# Interface replacements in a minibinder against a BioF2-like acetyltransferase domain

The starting design was a 73-residue minibinder with two helices joined by a loop, set against a BioF2-like acetyltransferase domain-containing protein from Rhodospirillales. All structures and outcomes here were computed by structure prediction, and none was measured in the laboratory.

Target sequence: MSLRLEWDGLDRTQWEALFAAAGRTPLVQSWAYGEIKAAEGWMVRRGAVLAAGRVVALVQALERRPGGLLRLVRINRGPVMLEPGAERQREVLALLARLGCWWRGSVLLMAPELGAGDAPALLAGLSLRRRPAPEWQSAWLDLSLDADTLRRSLKGKWRNMLVGAEKAGLTVTARSDGPALDWILERYAELMKEKSFTGMPVDSVRRLAAAANAGDMVVLRAMAGDESVGGVLLVRHGVSATYLVGWNGEDGRRLKANNLLLWSALGELAARGCRWFDLGGIDDQLTPGIASFKRGMGGEHYRLAGEFWRI

Starting design: RRRRDDDDDDDDDEEEFFLVLLVFVIQFIGDVIEDDDFNFNGRLKDEEKKKRYRADVEDIVQIIKEKLKKRRR

Folding the sequences together gives this model.
């Protein structure tokens, strides 16, 4: 089957319809994510892979073109496959791998949206060289399951903490307005400074909000009386959503506000038409406490193949 | 017009191309690491970023050295 890669042939409406039809999609392949990278100086290209005129995959690439002589191409968690099957996925990956060719003046760095277990078979013979970066891991929750099924899938200790949080007299609100976003980002900025870590820059999150569709940024806030004790920021992209930012105050930690917030997030996202919820990364090495907390929510854990050079 | 002089000029041009390629790919790695905030679960400290940058640079230097070696065979 002959495949053709067509760049920038889809407008945003066409792209987003196909992106949603794919089901599970990573945030970094969304149109809105590309818009923040364009504002940060990346050249963004949006490709459709065609088989006999039918779009079988989408790919958003970030490029640098120093002096106009070289093309340095990054594909993060692409392609987004619209057709199932290992054979089609292999064909698309082989097509994309050809973007890396030094004698044509191009270099590829690709983190394929591909599980680590499938990588040996599907990447074989593509002349890809593993980047020495850690493999991405996270978990997907299926929001089409009813509330009782989701609740039973929680690990027992996590569920017990949720029960305790439900009895603590907390209230949870869900909002998508500017003041709600300002609130969570101020708490997140304070947390990054307090704990001396670098996360997603606040300005990047604000650009994402400006580029996203109405209602795609969802802030949940937990209150103990008049006191805000925790919050989470969720991002919708297609029929998927990602847990992007979390904040928990001292009282929120004691009252297990994060358990209540993430449980409430499942209901809120399902009510907003999302099918899939990504827990936003699990890193047992750098953040073992957060990783353990997220693993307690169950779901389908996944580990991607890693990131690969082709020169 | 000596054959050896022509061969030496071609080797020098090829090495200069790979050195230019290396410089730009190293700069690109810097951009990639700054873009990786979503990939690092938003909790990466500066020293870990520096460690990962060094690892990426060492890796790409090795890849380009291997490309040069293959071309000379």
């Amino acid at each position: 089957m002959s495949l053709r890669l067509e760049w920038d042939g889809l407008d945003r409406t066409q792209w987003e319809a196909l992106f949603a039809a794919a089901g599970r999609t990573p945030l970094v392949q969304s149109w809105a994510y590309g818009e923040i990278k364009a504002a940060e100086g990346w050249m963004v290209r949006r490709g459709a892979v065609l088989a006999a005129g039918r779009v079988v995959a989408l790919v958003q690439a970030l490029e640098r073109r120093p002096g106009g002589l070289l093309r340095l191409v990054r594909i993060n968690r692409g392609p987004v496959m619209l057709e199932p099957g290992a054979e089609r996925q292999r064909e698309v990956l082989a097509l994309l791998a050809r973007l890396g060719c030094w004698w044509r003046g191009s270099v590829l760095l690709m983190a394929p949206e591909l599980g680590a277990g499938d990588a040996p078979a599907l990447l074989a013979g593509l002349s890809l060289r593993r980047r020495p970066a850690p493999e991405w891991q996270s978990a997907w929750l299926d929001l089409s399951l009813d509330a009782d099924t989701l609740r039973r899938s929680l690990k027992g200790k996590w569920r017990n903490m949720l029960v305790g949080a439900e009895k603590a007299g907390l209230t949870v609100t869900a909002r998508s307005d500017g003041p709600a976003l300002d609130w969570i980002l101020e708490r997140y900025a304070e947390l990054m400074k307090e704990k001396s870590f670098t996360g997603m820059p606040v300005d990047s999150v604000r650009r994402l909000a400006a580029a996203a569709n109405a209602g795609d940024m969802v802030v949940l806030r937990a209150m103990a009386g008049d006191e805000s004790v925790g919050g989470v920021l969720l991002v919708r992209h297609g029929v998927s959503a990602t847990y992007l930012v979390g904040w928990n105050g001292e009282d929120g930690r004691r009252l297990k506000a994060n358990n209540l917030l993430l449980w409430s997030a499942l209901g809120e996202l399902a009510a907003r038409g999302c099918r899939w919820f990504d827990l936003g990364g699990i890193d047992d090495q750098l953040t073992p406490g957060i990783a353990s907390f997220k693993r307690g929510m169950g779901g389908e854990h996944y580990r991607l193949a890693g990131e690969f050079w082709r020169i | 017009r000596r054959r050896r002089d022509d061969d030496d000029d071609d080797d020098d041009d090829e090495e200069e191309f790979f050195l230019v390629l290396l410089v730009f790919v190293i700069q690109f790695i810097g951009d990639v690491i700054e873009d990786d905030d979503f990939n690092f679960n938003g909790r990466l400290k500066d020293e870990e970023k520096k460690k990962r940058y060094r690892a990426d640079v060492e890796d790409i230097v090795q890849i380009i050295k291997e490309k040069l070696k293959k071309r000379r065979r």

Helix 1 laid hydrophobic side chains along target W102, L70, V107, L109 and W309, then met target R64, K37 and R74 with aspartates. The loop lay against target F197 and T198, and helix 2 ran back past target P134, R131 and R129 to I311. Each mutant was compared with the template, the best design at that point. Replacements always refer to the binder.

## E16T+F18L+R43H+D59F

This mutant ranked higher than the starting design. D59 had touched only target P132, whereas F59 also packed against R129, R130 and W309. L18 stayed on target W102, H43 kept target F197 and T287 but lost I290, and position 16 remained off the interface. The broader packing of F59 was a plausible cause, though it was not isolated. All four replacements were carried forward as the new template.

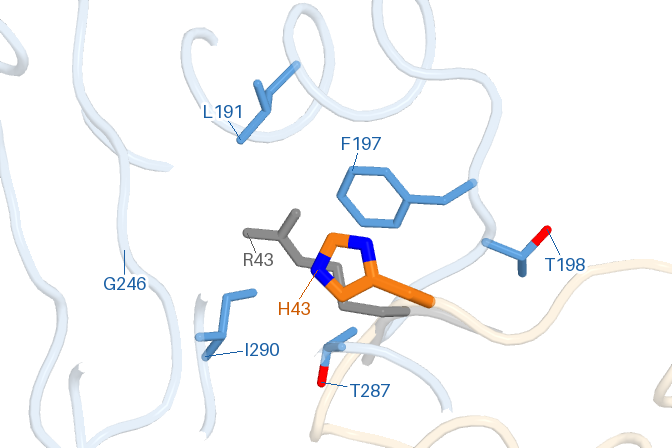
R43H near target F197, T287 and I290, with the old side chain gray, the new one orange and target residues blue. In every panel, a dashed line is a polar contact in that particular model; the discussion ignores those that don't recur across predictions.

## V25I+D46E+F59L+I60M

These replacements were predicted to be harmless, and the template was kept. I25 preserved the contacts with target V107 and W309, and E46 lost a marginal one with T198. L59 retained only target P132, while M60 added I311 to its contact with W309. The ring at 59 thus seemed dispensable here, unless M60 compensated.

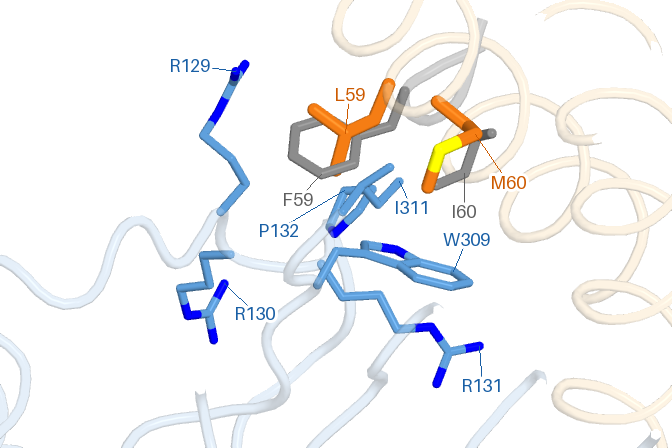
F59L and I60M beside target R129, P132, W309 and I311.

## F28M+I29L+F38S+A55V

The mutant ranked level with the template and was not adopted. Its pose shifted: M28 kept target R64 and L72 and reached P66, but left W42, R74 and W309. L29 stayed on target W309, S38 traded packing on target N76 for P201 and a hydrogen bond to K37, and V55 settled against target P132. The new contacts may have offset the losses.

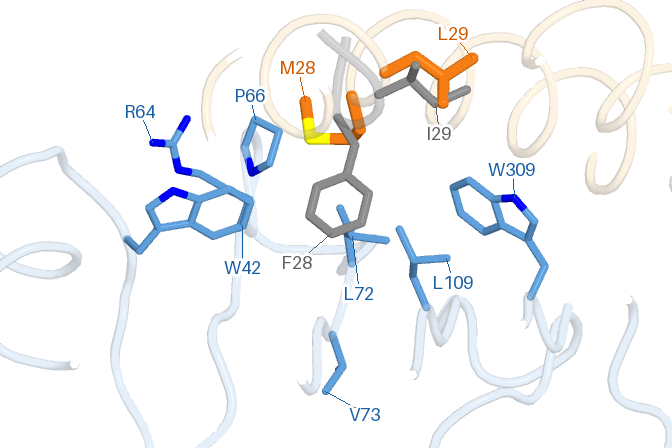
F28M and I29L among target W42, R64, L72 and W309.

## E14M+D46E

The predicted effect was neutral, leaving the template in place. M14 lay against target W102 as the glutamate had, and E46, like the aspartate, only grazed target T198. Both positions appeared peripheral.

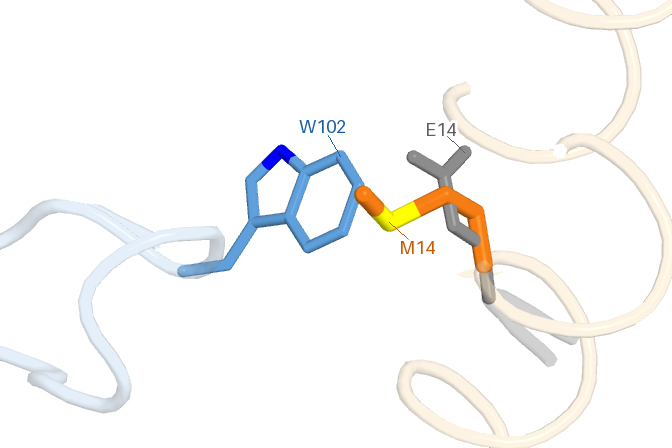
E14M next to target W102.

## L18A+R52I

This pair was expected to hurt. The short A18 hardly reached target W102, which leucine had covered, and binder E14 also lost that contact. I52 still packed on target P134. Reduced burial of the tryptophan was a likely cost, although removing the arginine could also have mattered.

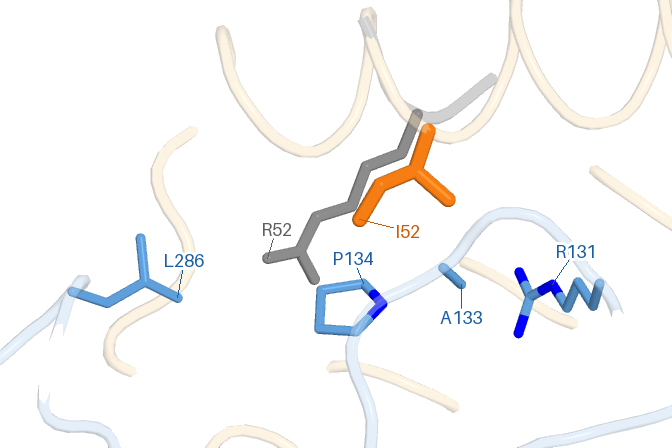
R52I near target R131 and P134.

## F24E+I29T+D56P+F59Y

The mutant ranked far lower, and no reliable pose emerged. In the template, F24 had covered target P66 and L70, I29 and F59 had touched W309, and D56 had paired with R131. Polar groups at hydrophobic contacts and a proline within helix 2 were all plausible liabilities, but could not be separated.

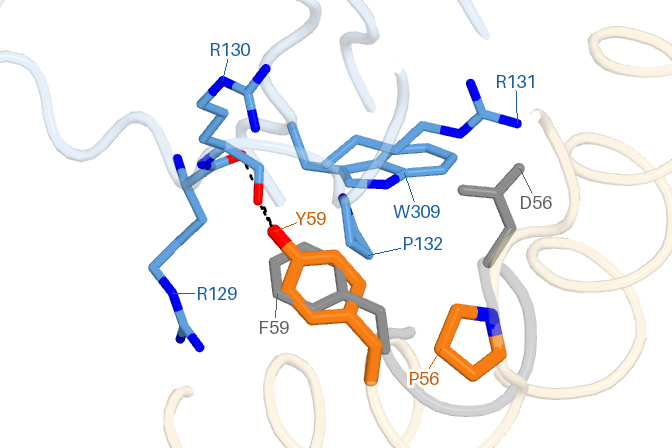
F59Y and D56P, with target R129, R131, P132 and W309.

## F17H+L18R

The predicted effect was negative. F17 had packed on target L70, W102 and G105, and L18 on W102, but neither new residue held a steady contact. Binder L21 and V25 also lost target V107. More polar side chains apparently failed to hold this end of helix 1 on its hydrophobic patch.

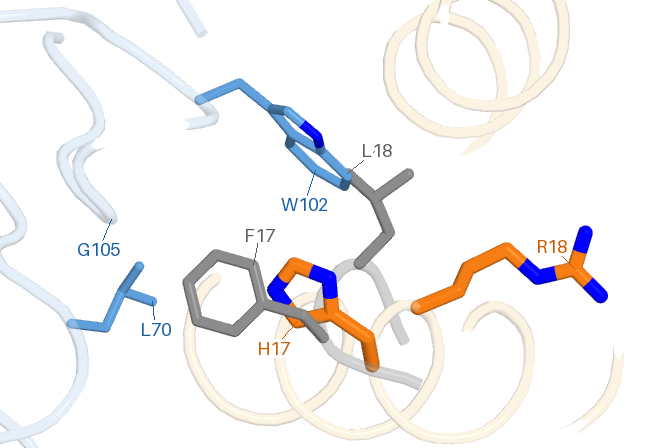
F17H and L18R beside target L70, W102 and G105.

## D31M+H43D+F59Q+K67W

This combination was predicted to be very harmful. M31 gave up target W42 and the salt bridge to R64, while D43 moved from target F197 and T287 to T198. Q59 exchanged broad packing for a hydrogen bond to the backbone of target R130. W67 kept target W102 and I311 but lost the hydrogen bond to the I311 backbone. The losses may have been cumulative.

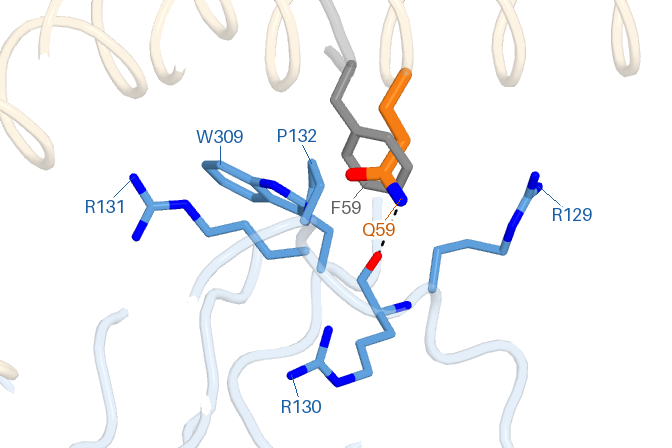
F59Q near target R129, R130, P132 and W309.

## D37W+I63L

The ranking was essentially unchanged, so the template stayed. D37 had touched target Y33 and paired with K37, but also sat near the like-charged target E40. W37 instead packed on target G199, M200 and P201, perhaps an even trade. L63 added target W309 to its contacts with R129 and I311.

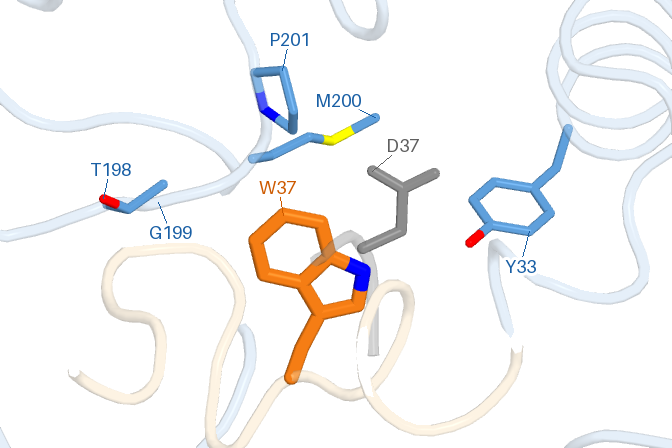
D37W near target Y33, G199, M200 and P201, with the old binder laid onto the new pose.

## V32R+A55K

These replacements were expected neither to help nor to hurt, and were dropped. R32 kept the valine's packing on target R74 and L109 and formed a salt bridge with E307, but brought positive charge close to target R74 and R131. Attraction and repulsion may have cancelled. Position 55 still only brushed target P132.

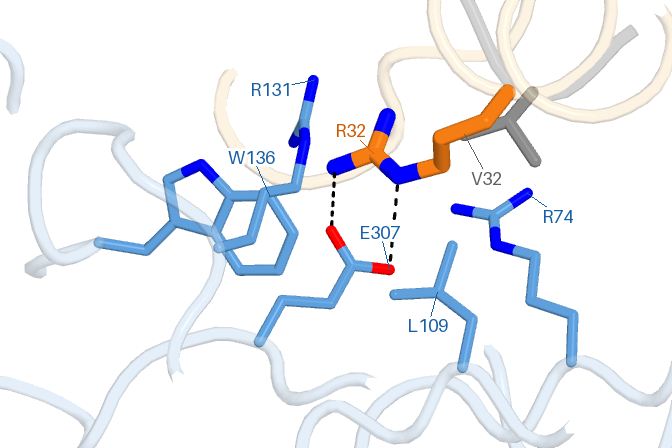
V32R among target R74, L109, R131 and E307.

## F24E+D35V+F40M+E66M

The predicted effect was strongly negative. E24 lost target P66 and put a charge beside L70, despite hydrogen bonding to its backbone. V35 forfeited the salt bridges to target K37 and R74, and M66 the one to R129. M40 kept most of the phenylalanine's contacts, losing target M200. Lost ion pairs and the missing ring at 24 were the likelier causes.

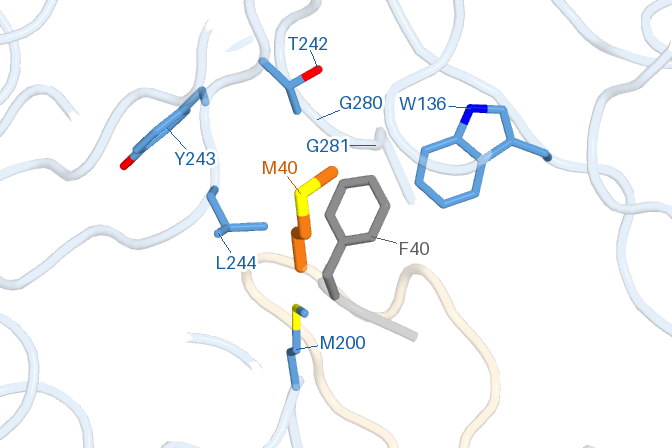
F40M near target W136, M200, L244 and G280.

## D35E+F40R

This pair was predicted to be helpful. The longer E35 kept the salt bridge to target R74, packed against K37 instead of pairing with it, and hydrogen bonded to Y33. R40 left target M200, T242, L244 and G280, stayed on W136, and gained L286 and a salt bridge to D283. Arginine plausibly suited this site because its stem could pack while its tip met the carboxylate. Both replacements entered the template, with their separate contributions unresolved.

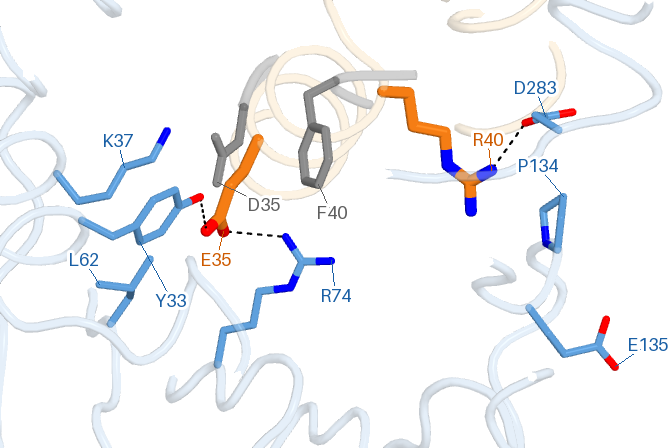
F40R and D35E, with target Y33, K37, R74 and D283.

## F17Y+L44E+A55V+D56F

The mutant ranked far below the updated template. Y17 kept target L70 and W102 and added backbone hydrogen bonds, and V55 packed on target P132. E44, however, had only a faint contact with target L286, where leucine had packed. F56 gained target L109 and W309 but lost the salt bridge to R131. Positions 44 and 56 were the more obvious suspects.

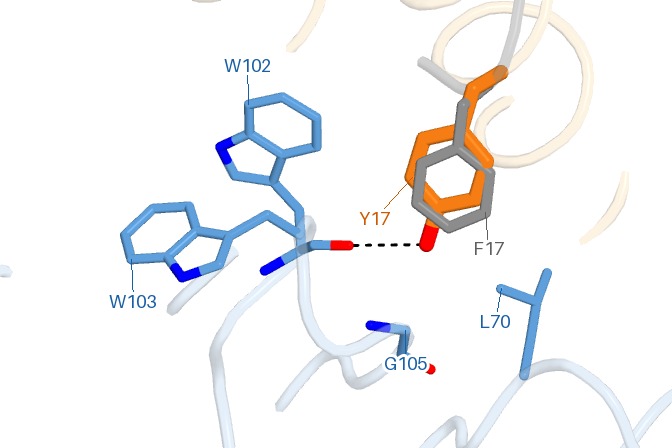
F17Y beside target L70, W102 and G105.

## F17W+F28I+R40F+D56N

These replacements were expected to hurt badly. F28 had reached target W42, R64, L72, R74, L109 and W309, whereas I28 touched only L72. W17 kept target W102 but exchanged L70 and G105 for L69. F40 lost the salt bridge to target D283, and N56 reduced the one with R131 to a hydrogen bond. Poorer packing and charge pairing probably both contributed.

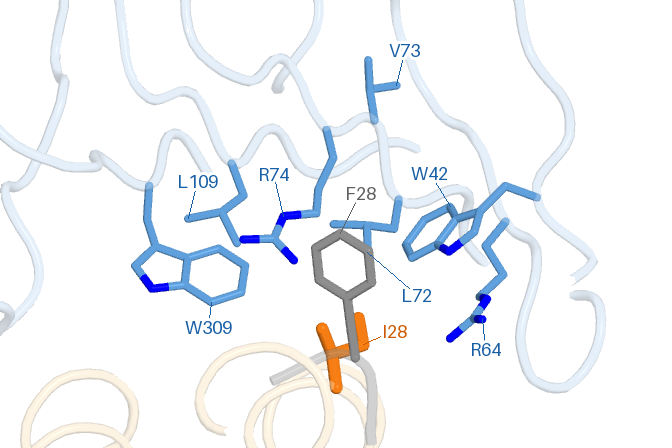
F28I among target W42, R64, L72, R74, L109 and W309.

## R1F+V25I

The pair was predicted to be harmless, and the template was retained. Position 1 stayed off the interface, and I25 again matched the valine's contacts with target V107 and W309. The extra carbon seemed to fit without benefit.

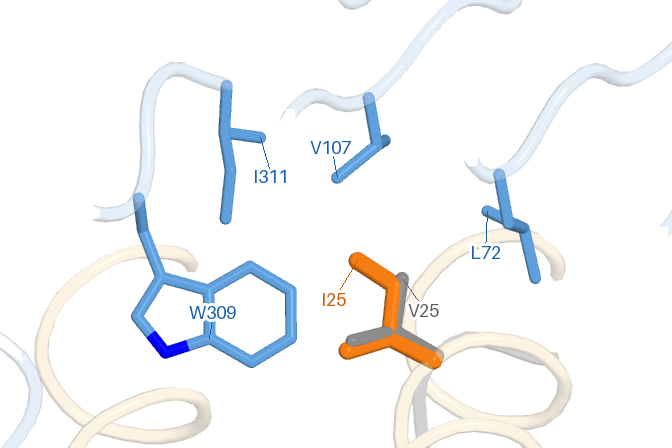
V25I near target V107 and W309.

## F28L+I29L+D56N+I60F

This mutant ranked much lower. L28 retained only target W42, L29 scarcely reached W309, and N56 again hydrogen bonded to target R131 without a salt bridge. F60 added target I311. Since methionine had been tolerated at 28, branched aliphatic residues may have fitted less well, but both were tested alongside D56N, which could equally have been responsible.

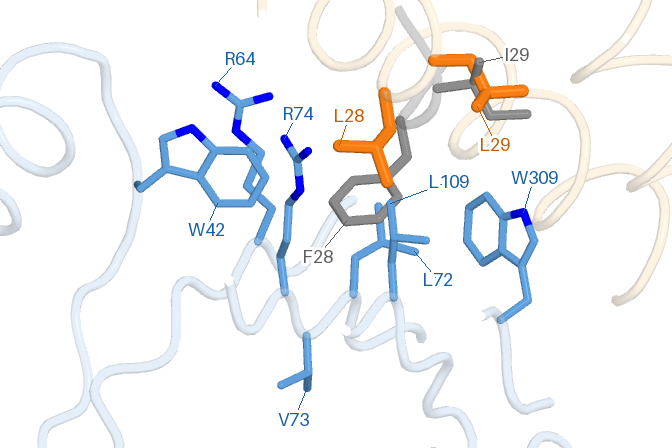
F28L and I29L among target W42, L72, L109 and W309.

## R40L+R52K

The predicted effect was negative. L40 kept target W136 but lost L286 and the salt bridge to D283. K52 left target P134 and placed its charge near R131. Either change could have accounted for the drop.

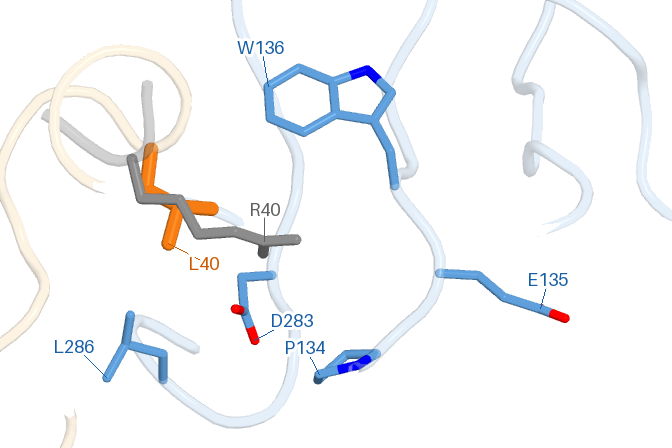
R40L near target W136, D283 and L286.

## Final design and interface preferences

The best design carried E16T+F18L+D35E+F40R+R43H+D59F. It ranked higher than the start, and its interface was predicted with confidence.

Final design: RRRRDDDDDDDDDEETFLLVLLVFVIQFIGDVIEEDDFNRNGHLKDEEKKKRYRADVEFIVQIIKEKLKKRRR

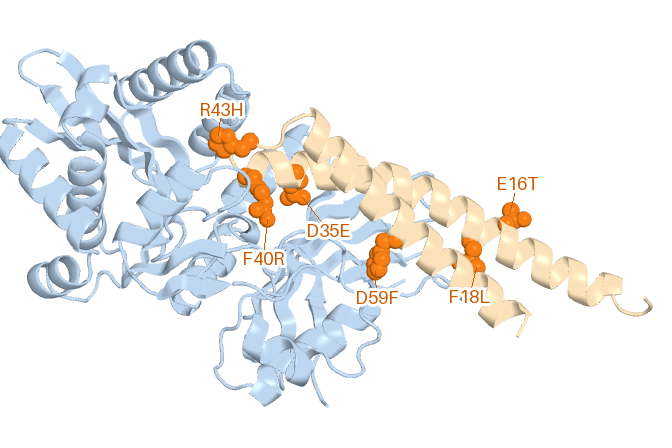
The final complex, with the target pale blue, the binder pale orange and side chains differing from the start as orange spheres.

The predictions favored a hydrophobic face on helix 1: binder F17, L18 and L21 around target W102, F24 on target P66 and L70, valine or isoleucine at 25 on target V107 and W309, and F28 between target W42 and W309. Methionine at 28 was tolerated with a shifted pose. On helix 2, they favored a hydrophobic residue at 59, either phenylalanine or, alongside M60, leucine.

Around this core, the predictions favored charge pairing: binder D31 with target R64, E35 with R74, R40 with D283, D56 with R131 and E66 with R129. Binder positions 1, 14, 46 and 55 appeared permissive.

The predictions disfavored alanine or arginine at 18, glutamate at 24, isoleucine or leucine at 28, and every replacement tried for F17, R40, R52 or D56. These changes were all tested in combinations, so the preferences remained inferences. Loss of the aspartate facing target R131 recurred especially often among the lowest-ranked mutants.